Engineer: This site mixes exposed aromatic and aliphatic side chains with acidic loops, basic residues and the edge of a strand. How does one small protein cover the greasy parts while satisfying the polar groups among them? The target is a DUF4265 domain-containing protein from Streptomyces.

Target sequence: MTNPEGPYVKVHFRLETEDDWPPASVESLWAVDQGDGTARLDNIPWFVRGIACGDIVATEPDEEGMRWAGEVVRRSEHRTIRLIVLRDGGSGAARQGVINAFHDLGAYGEGIERFGMVALDVPPTADLSKVQRPLNHGLAKEWWDMEEGCITAQWRATSAG

Starting minibinder: MLTPSEEINEKTRKMVEEYNKKIAELEEKKRKGTITPEERKKLRKYKFRARGLYNYLQDRLKNGPDSDPNVKEDGTVEIVPPWEQ

Computed backbone of the complex, before any changes:
Amino acid sequence: MTNPEGPYVKVHFRLETEDDWPPASVESLWAVDQGDGTARLDNIPWFVRGIACGDIVATEPDEEGMRWAGEVVRRSEHRTIRLIVLRDGGSGAARQGVINAFHDLGAYGEGIERFGMVALDVPPTADLSKVQRPLNHGLAKEWWDMEEGCITAQWRATSAG
Amino acid sequence: MLTPSEEINEKTRKMVEEYNKKIAELEEKKRKGTITPEERKKLRKYKFRARGLYNYLQDRLKNGPDSDPNVKEDGTVEIVPPWEQ
């Protein structure tokens, strides 16, 4: 009864496909119901663009009770970075090593086996240069391919140099 | 006639080929020193997508179309609950 986080609900995002990417039409994320028709996202998005963990979104239930995401009501200022890990054969162990390395830098990660991918959540408290430097190093070394799923003005300003 | 799953595999394979053609063109520009900043962004995007689709195809061929419980038949991706991660 007393759950400080409130109940978890699923929120569905319609995905915009460009040149057959991503190979999915809907992404369902877990969120904490805010009790006012909004939900706070509690997953690192795999595909949806412009969305980060911790964002509060409006929700619109359909006739079957499925909650569909509307506009972002409040941005968390988290960033979403996606890596497809190439080093060490792109193994599960390699992905876990990447997750652990960025966790030491203040970012959280989730491995997505089917795509050889790691999704990273970079909270507003992270030292962005300390995260960006290893990301760029790995790009140069071809340790991974990278997509910026959701970035902030601060992130852009720090990476411009 | 291909099954629906085989159609997805064939479509995915063809799209990887299309991305690889675009990548090769941009890599040639990079080698020649004629690549623009906008084309460098496209190159990064195409490499990410080509690799993602390639891995997706390999996983489907090895483990079958229904091997990932987070991917439903209707194309929905359902992410693992936070309390189970």

Analyst: The starting design presents two helices, a short strand and loops, including a tail that runs along the target. All the structures and effects on binding here come from computer prediction, and none from experiment.

Engineer: Is there any binding benefit from Phe48Leu in the binder?

Analyst: None. It's predicted to be a large liability. From the second helix, Phe48 nestles among target Trp21, Arg82, Leu83, Ile84, Asp145, Met146 and Glu147. Leucine no longer reaches Trp21, Arg82 or Leu83. It is still hydrophobic, but apparently too small to fill the space the flat ring occupies.

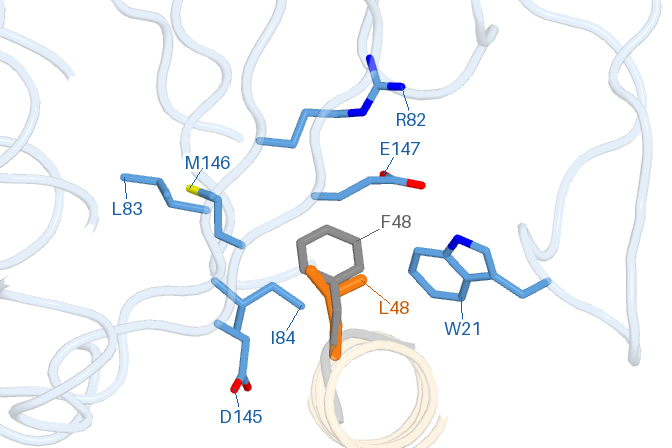
Phe48Leu, with the old side chain in gray, the new one in orange and target residues, including Trp21, Arg82 and Ile84, in blue. In every panel, a dashed line is a polar contact in that particular model; the discussion ignores those that don't recur across predictions.

Engineer: With Arg60Ser, does the binder become less sticky?

Analyst: Yes, less sticky in the prediction. Arg60, also in the second helix, lies near target Arg114, so removing its positive charge might seem helpful. But serine hardly reaches that residue, and the backbone of binder Gly64 loses its hydrogen bond to it. Arginine may help arrange the neighboring binder loop.

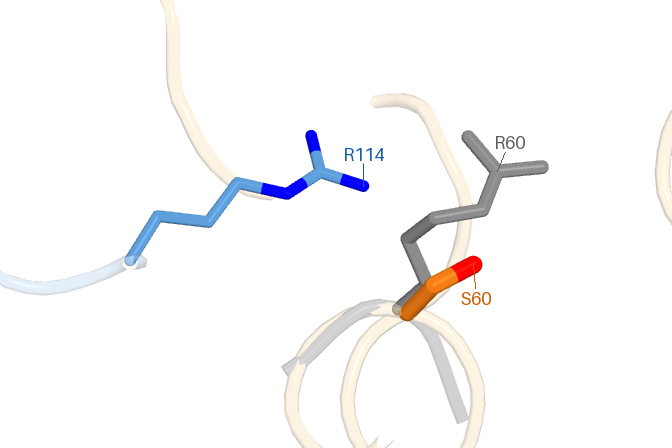
Arg60Ser beside target Arg114.

Engineer: Does Glu78Phe tend to improve or spoil binding?

Analyst: It seems to do neither, as modelled. Glu78, on the binder's strand, forms a salt bridge with target Lys10 and rests against target Ser28. Phenylalanine keeps only the Ser28 contact. Either that bridge is worth little with glutamate, or the ring makes up for it.

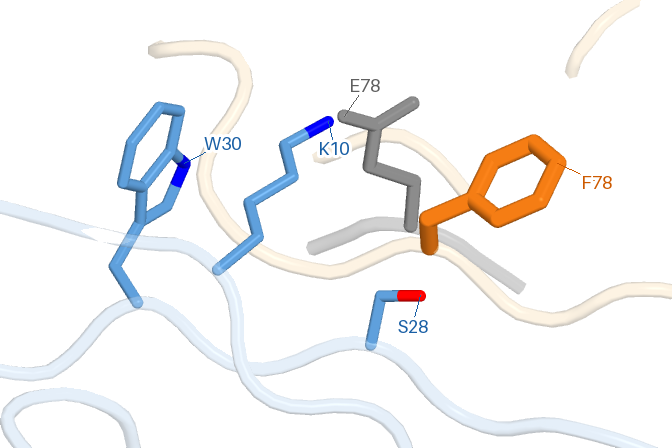
Glu78Phe near target Lys10, Ser28 and Trp30.

Engineer: Does the Arg51Met variant gain or lose affinity?

Analyst: Neither; predicted affinity is about unchanged. In the second helix, Arg51 lays its long side chain across target Ile84 and Leu86 and pairs its charge with target Asp145. Methionine preserves the hydrophobic contacts without the salt bridge, which suggests that covering those aliphatic residues is enough here.

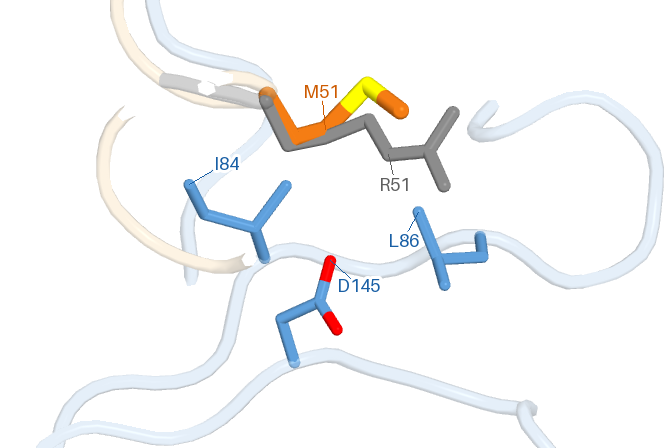
Arg51Met with target Ile84, Leu86 and Asp145.

Engineer: Is Arg49Leu likely to hurt the interaction?

Analyst: Yes, it's expected to hurt. The binder's Arg49, in the same helix, grips target Glu18 through a salt bridge and a hydrogen bond to its backbone, and leans on target Trp21. Leucine retains only the Trp21 contact. Losing the polar grip seems to outweigh any relief of repulsion from the target's own Arg49 nearby.

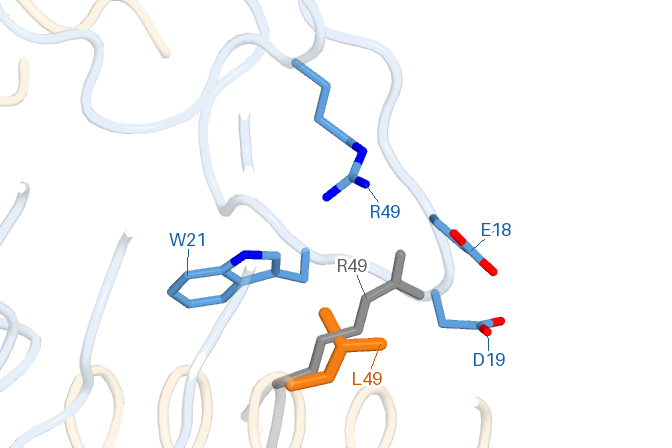
Arg49Leu in the binder, facing the target's Glu18, Asp19, Trp21 and Arg49.

Engineer: Any benefit from Gly75Asp?

Analyst: No benefit and no harm are predicted. Gly75, in the binder's strand, bonds backbone to backbone with target Ser25. Aspartate keeps that bond and adds further hydrogen bonds to Ser25, a backbone bond to target Val26 and contact with target Ala24. The gains may be offset by the cost of drawing a charged group out of water.

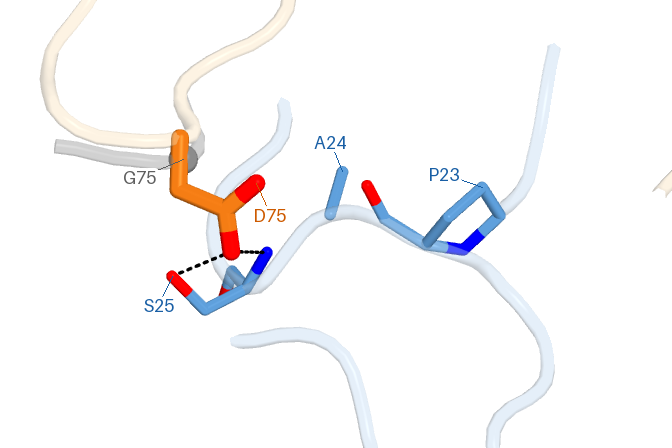
Gly75Asp alongside target Pro23, Ala24 and Ser25.

Engineer: Does Glu78Asp make the binder less sticky?

Analyst: No, it's predicted to become stickier. Aspartate keeps the salt bridge to target Lys10 while giving up glutamate's packing against target Lys10 and Ser28. Meanwhile binder Val77 gains contact with target Glu27, and binder Val71 with target Phe115. The shorter acid may hold the charge pair with less flexibility and let the strand settle closer. This design becomes the parent sequence.

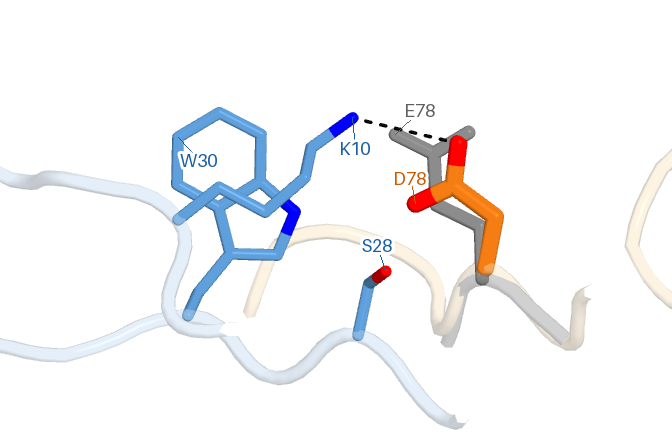
Glu78Asp with target Lys10, Ser28 and Trp30.

Engineer: Does Pro82Gln improve or spoil binding?

Analyst: It tends to spoil it in the prediction. Pro82, in the binder's tail, sits against target Tyr8, Trp30 and Asp42. Glutamine holds on to Asp42 alone, and neighboring binder Trp83 also leaves target Trp30. Proline's ring stacks well on aromatic faces and stiffens the chain, so the mutation probably sacrifices both a contact and the tail's shape.

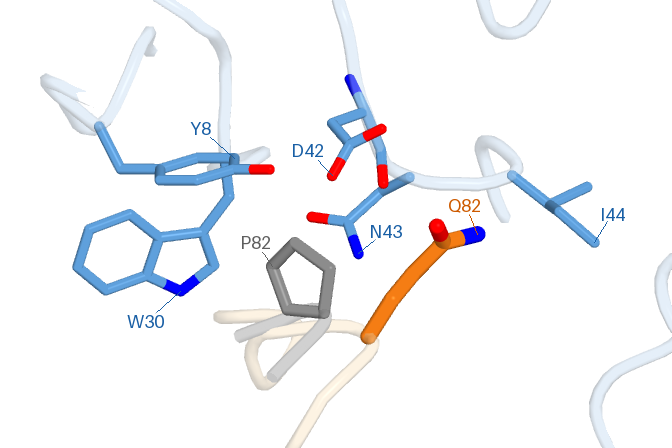
Pro82Gln near target Tyr8, Trp30 and Asp42.

Engineer: Is affinity gained or lost with Asn55Asp?

Analyst: Lost, and by a large predicted margin. From the second helix, Asn55 touches target Phe115 and hydrogen-bonds to its backbone. Aspartate lies against target Phe115 and Gly116, but that bond is gone. The shapes are nearly identical, yet asparagine's amide can donate a hydrogen bond and a carboxylate cannot. The likely result is an unsatisfied charge beside a backbone carbonyl.

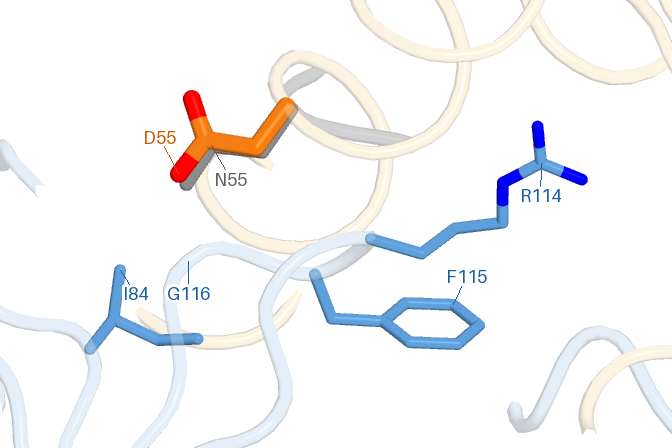
Asn55Asp among target Ile84, Arg114, Phe115 and Gly116.

Engineer: Would Asp59Tyr hurt the interaction?

Analyst: Yes, the prediction is that it hurts. Asp59, a helical turn further along, forms a salt bridge with target Arg114, although it is also close to the negative charge of target Glu113. Tyrosine lies against both but cannot pair charges. Binder Asp68 picks up a bridge to that arginine, apparently an inadequate substitute.

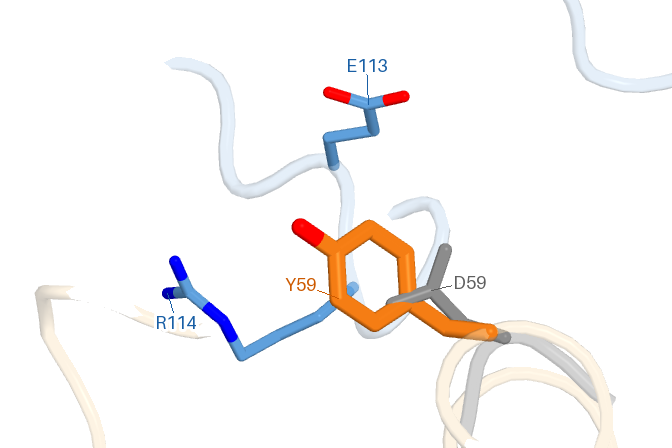
Asp59Tyr facing target Glu113 and Arg114.

Engineer: Does Tyr56Met bring a binding benefit?

Analyst: No benefit, no harm, as computed. Tyr56, in the second helix, fits against target Pro23, Arg114 and Phe115, with a backbone hydrogen bond to that arginine. Methionine preserves all of these. A flexible hydrophobic chain seems to cover this patch as adequately as the aromatic ring.

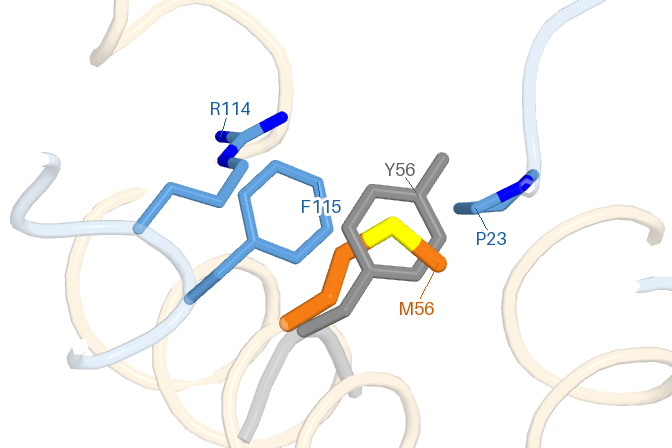
Tyr56Met against target Pro23, Arg114 and Phe115.

Engineer: Is the binder less sticky with Asp59Val?

Analyst: Yes, far less sticky in the model. Valine still touches target Arg114 but forfeits the salt bridge, and binder Asp68 again supplies one instead. This time the backbones of binder Gly64 and Pro65 also lose their hydrogen bonds to the arginine. That wider disruption, perhaps with valine's poor suitability for a helix, could explain why it fares worse than tyrosine.

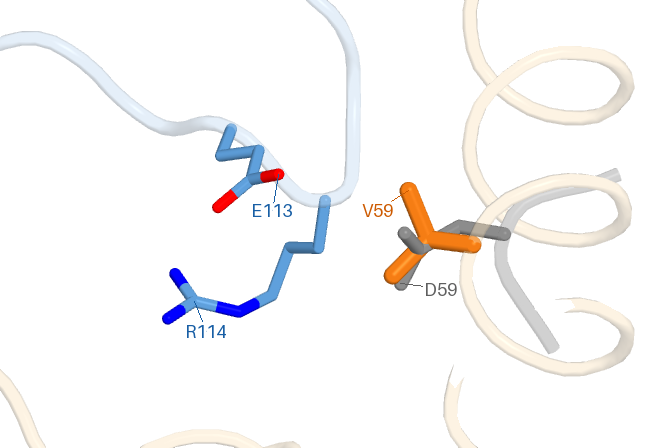
Asp59Val near target Glu113 and Arg114.

Engineer: Does Arg60Lys tend to help binding or spoil it?

Analyst: It's predicted to spoil it. Lysine keeps the positive charge but, like serine, makes little contact with target Arg114, and binder Val71 loses touch with that residue too. Since both replacements do worse, charge alone cannot be the issue. Arginine's flat guanidinium group may matter, though the contacts don't establish how.

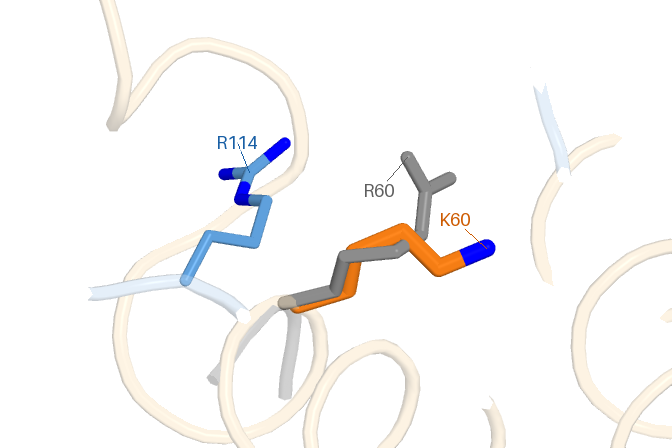
Arg60Lys next to target Arg114.

Engineer: Does Phe48Trp gain or lose affinity?

Analyst: It loses a great deal of predicted affinity. Tryptophan keeps most of phenylalanine's neighbors and reaches target Met117, but drops target Trp21. Elsewhere, binder Met15 parts from target Asp19, and binder Val71 from target Phe115. The larger ring may not seat properly. With smaller leucine also losing Trp21 and faring badly, the pocket looks closely matched to phenylalanine.

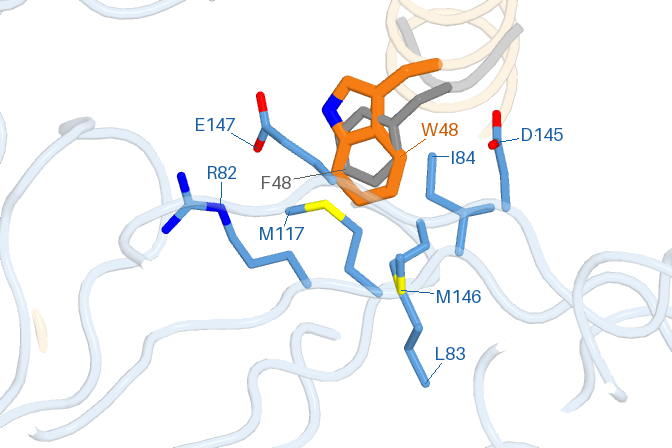
Phe48Trp surrounded by target Arg82, Leu83, Ile84, Met117, Asp145, Met146 and Glu147.

Engineer: Is Gln85Leu likely to harm the interaction?

Analyst: Yes, harm is expected. In the parent sequence, this C-terminal glutamine only grazes target Asn43 and Glu110. Leucine rests against Glu110, while binder Val77 loses contact with target Glu27. A greasy side chain is a poor partner for a carboxylate, but these sparse contacts don't fully explain the decline.

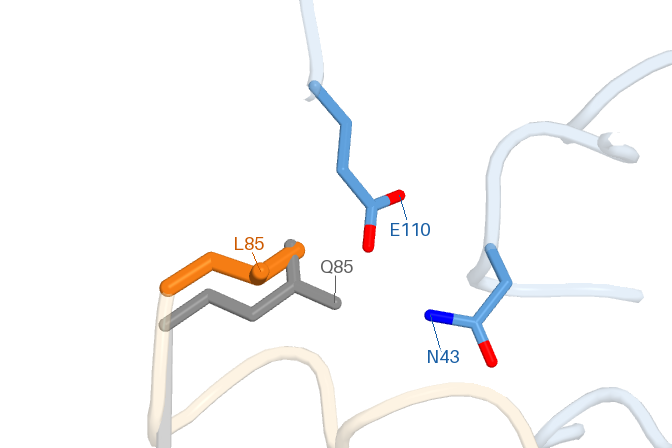
Gln85Leu near target Asn43 and Glu110.

Engineer: Is there a benefit from Gly75Val?

Analyst: None; it's a predicted liability. In the parent sequence, Gly75 pairs its backbone with target Ser25 and Val26. Valine keeps no consistent target contact, and the backbones of binder Tyr56 and Pro65 lose their bonds to target Arg114. Aspartate is tolerated here in the earlier parent, so the trouble is probably valine's branching close to the backbone, or its lack of a polar group.

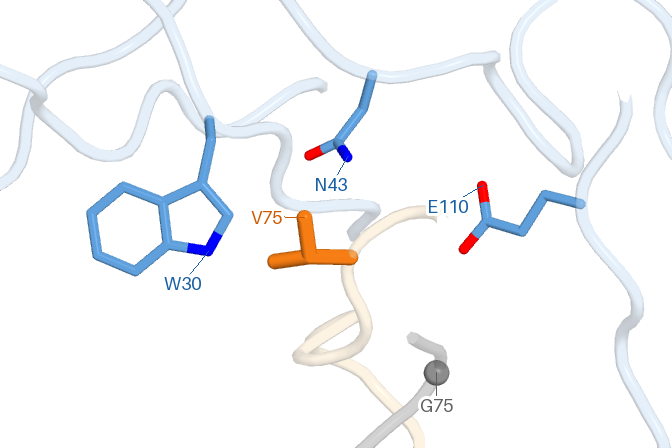
Gly75Val, with the old binder overlaid on the new pose and target Trp30, Asn43 and Glu110 drawn.

Engineer: With Ile79His, is the binder less sticky?

Analyst: No, the prediction makes it stickier. Just past the binder's strand, Ile79 sits among target Glu27, Leu29, Asn43 and Trp46, with its backbone bonded to target Ser28 and Trp30. Histidine retains all that, adds contact with target Pro45, and hydrogen-bonds to both target Glu27 and Glu110. Its ring seems to suit a partly greasy, partly acidic pocket, satisfying polar groups that isoleucine cannot. This design is now the parent sequence.

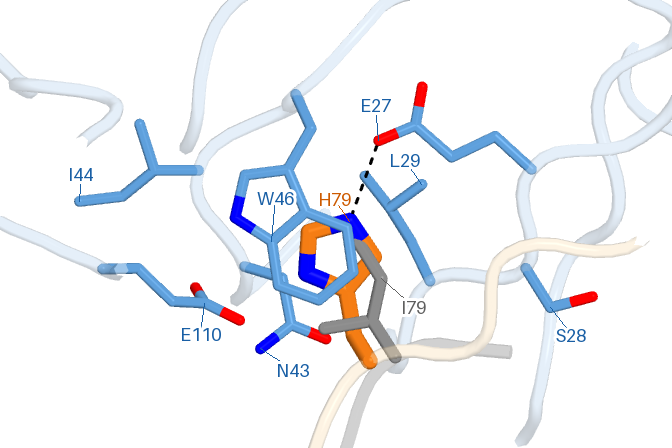
Ile79His among target Glu27, Leu29, Asn43, Trp46 and Glu110.

Engineer: Does Leu53Lys improve or spoil binding?

Analyst: Neither, according to the prediction. Leu53, in the second helix, covers target Trp21 and Pro23. Lysine stays against Trp21 and gives up Pro23, gaining a salt bridge and a hydrogen bond to the backbone of target Asp20. This looks like an even exchange of hydrophobic contact for polar bonds, and the parent sequence stays as it is.

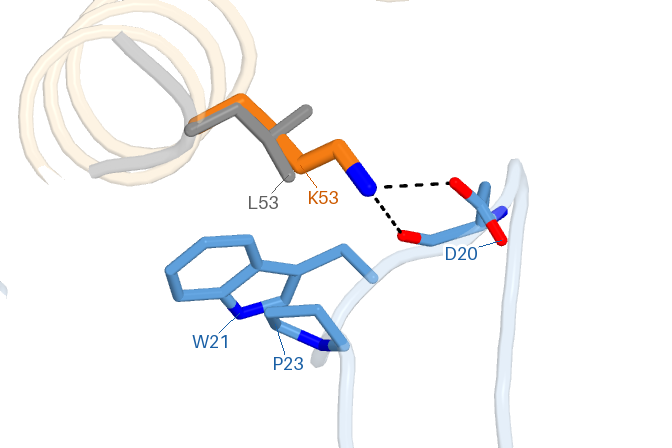
Leu53Lys beside target Asp20, Trp21 and Pro23.

Engineer: Which design is best overall?

Analyst: The one carrying Glu78Asp+Ile79His. Its predicted binding is far better than that of the starting design, and its interface is modelled with confidence.

Final sequence: MLTPSEEINEKTRKMVEEYNKKIAELEEKKRKGTITPEERKKLRKYKFRARGLYNYLQDRLKNGPDSDPNVKEDGTVDHVPPWEQ

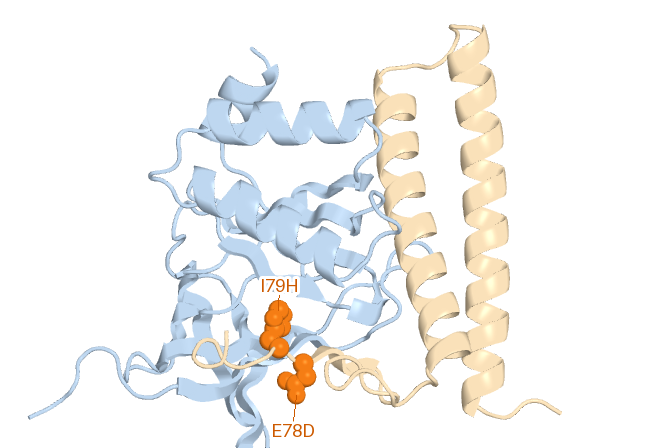
The whole final complex, with the target in pale blue, the binder in pale orange and the Glu78Asp+Ile79His side chains as orange spheres.

Engineer: What does this target want from a binder?

Analyst: In the second helix, the predictions favor Phe48 filling the pocket by target Trp21 and Ile84, Arg49 gripping target Glu18, and Asn55 bonding to the backbone of target Phe115. Around target Arg114, they favor the binder's acidic Asp59 and, less explicably, its Arg60.

In the binder's strand and tail, they favor intact backbone pairing with target Ser25, Val26 and Ser28, a short acid at 78 for target Lys10, histidine at 79 between target Glu27 and Glu110, and proline at 82 against target Tyr8 and Trp30. There is some freedom at binder positions 51 and 56, which accept methionine, and at 53, which accepts lysine.

The changes to avoid in the binder, by these predictions, are resizing Phe48, putting an acid at 55, placing valine at 75, and trading the charged or polar side chains at 49, 59 or 85 for hydrophobic ones.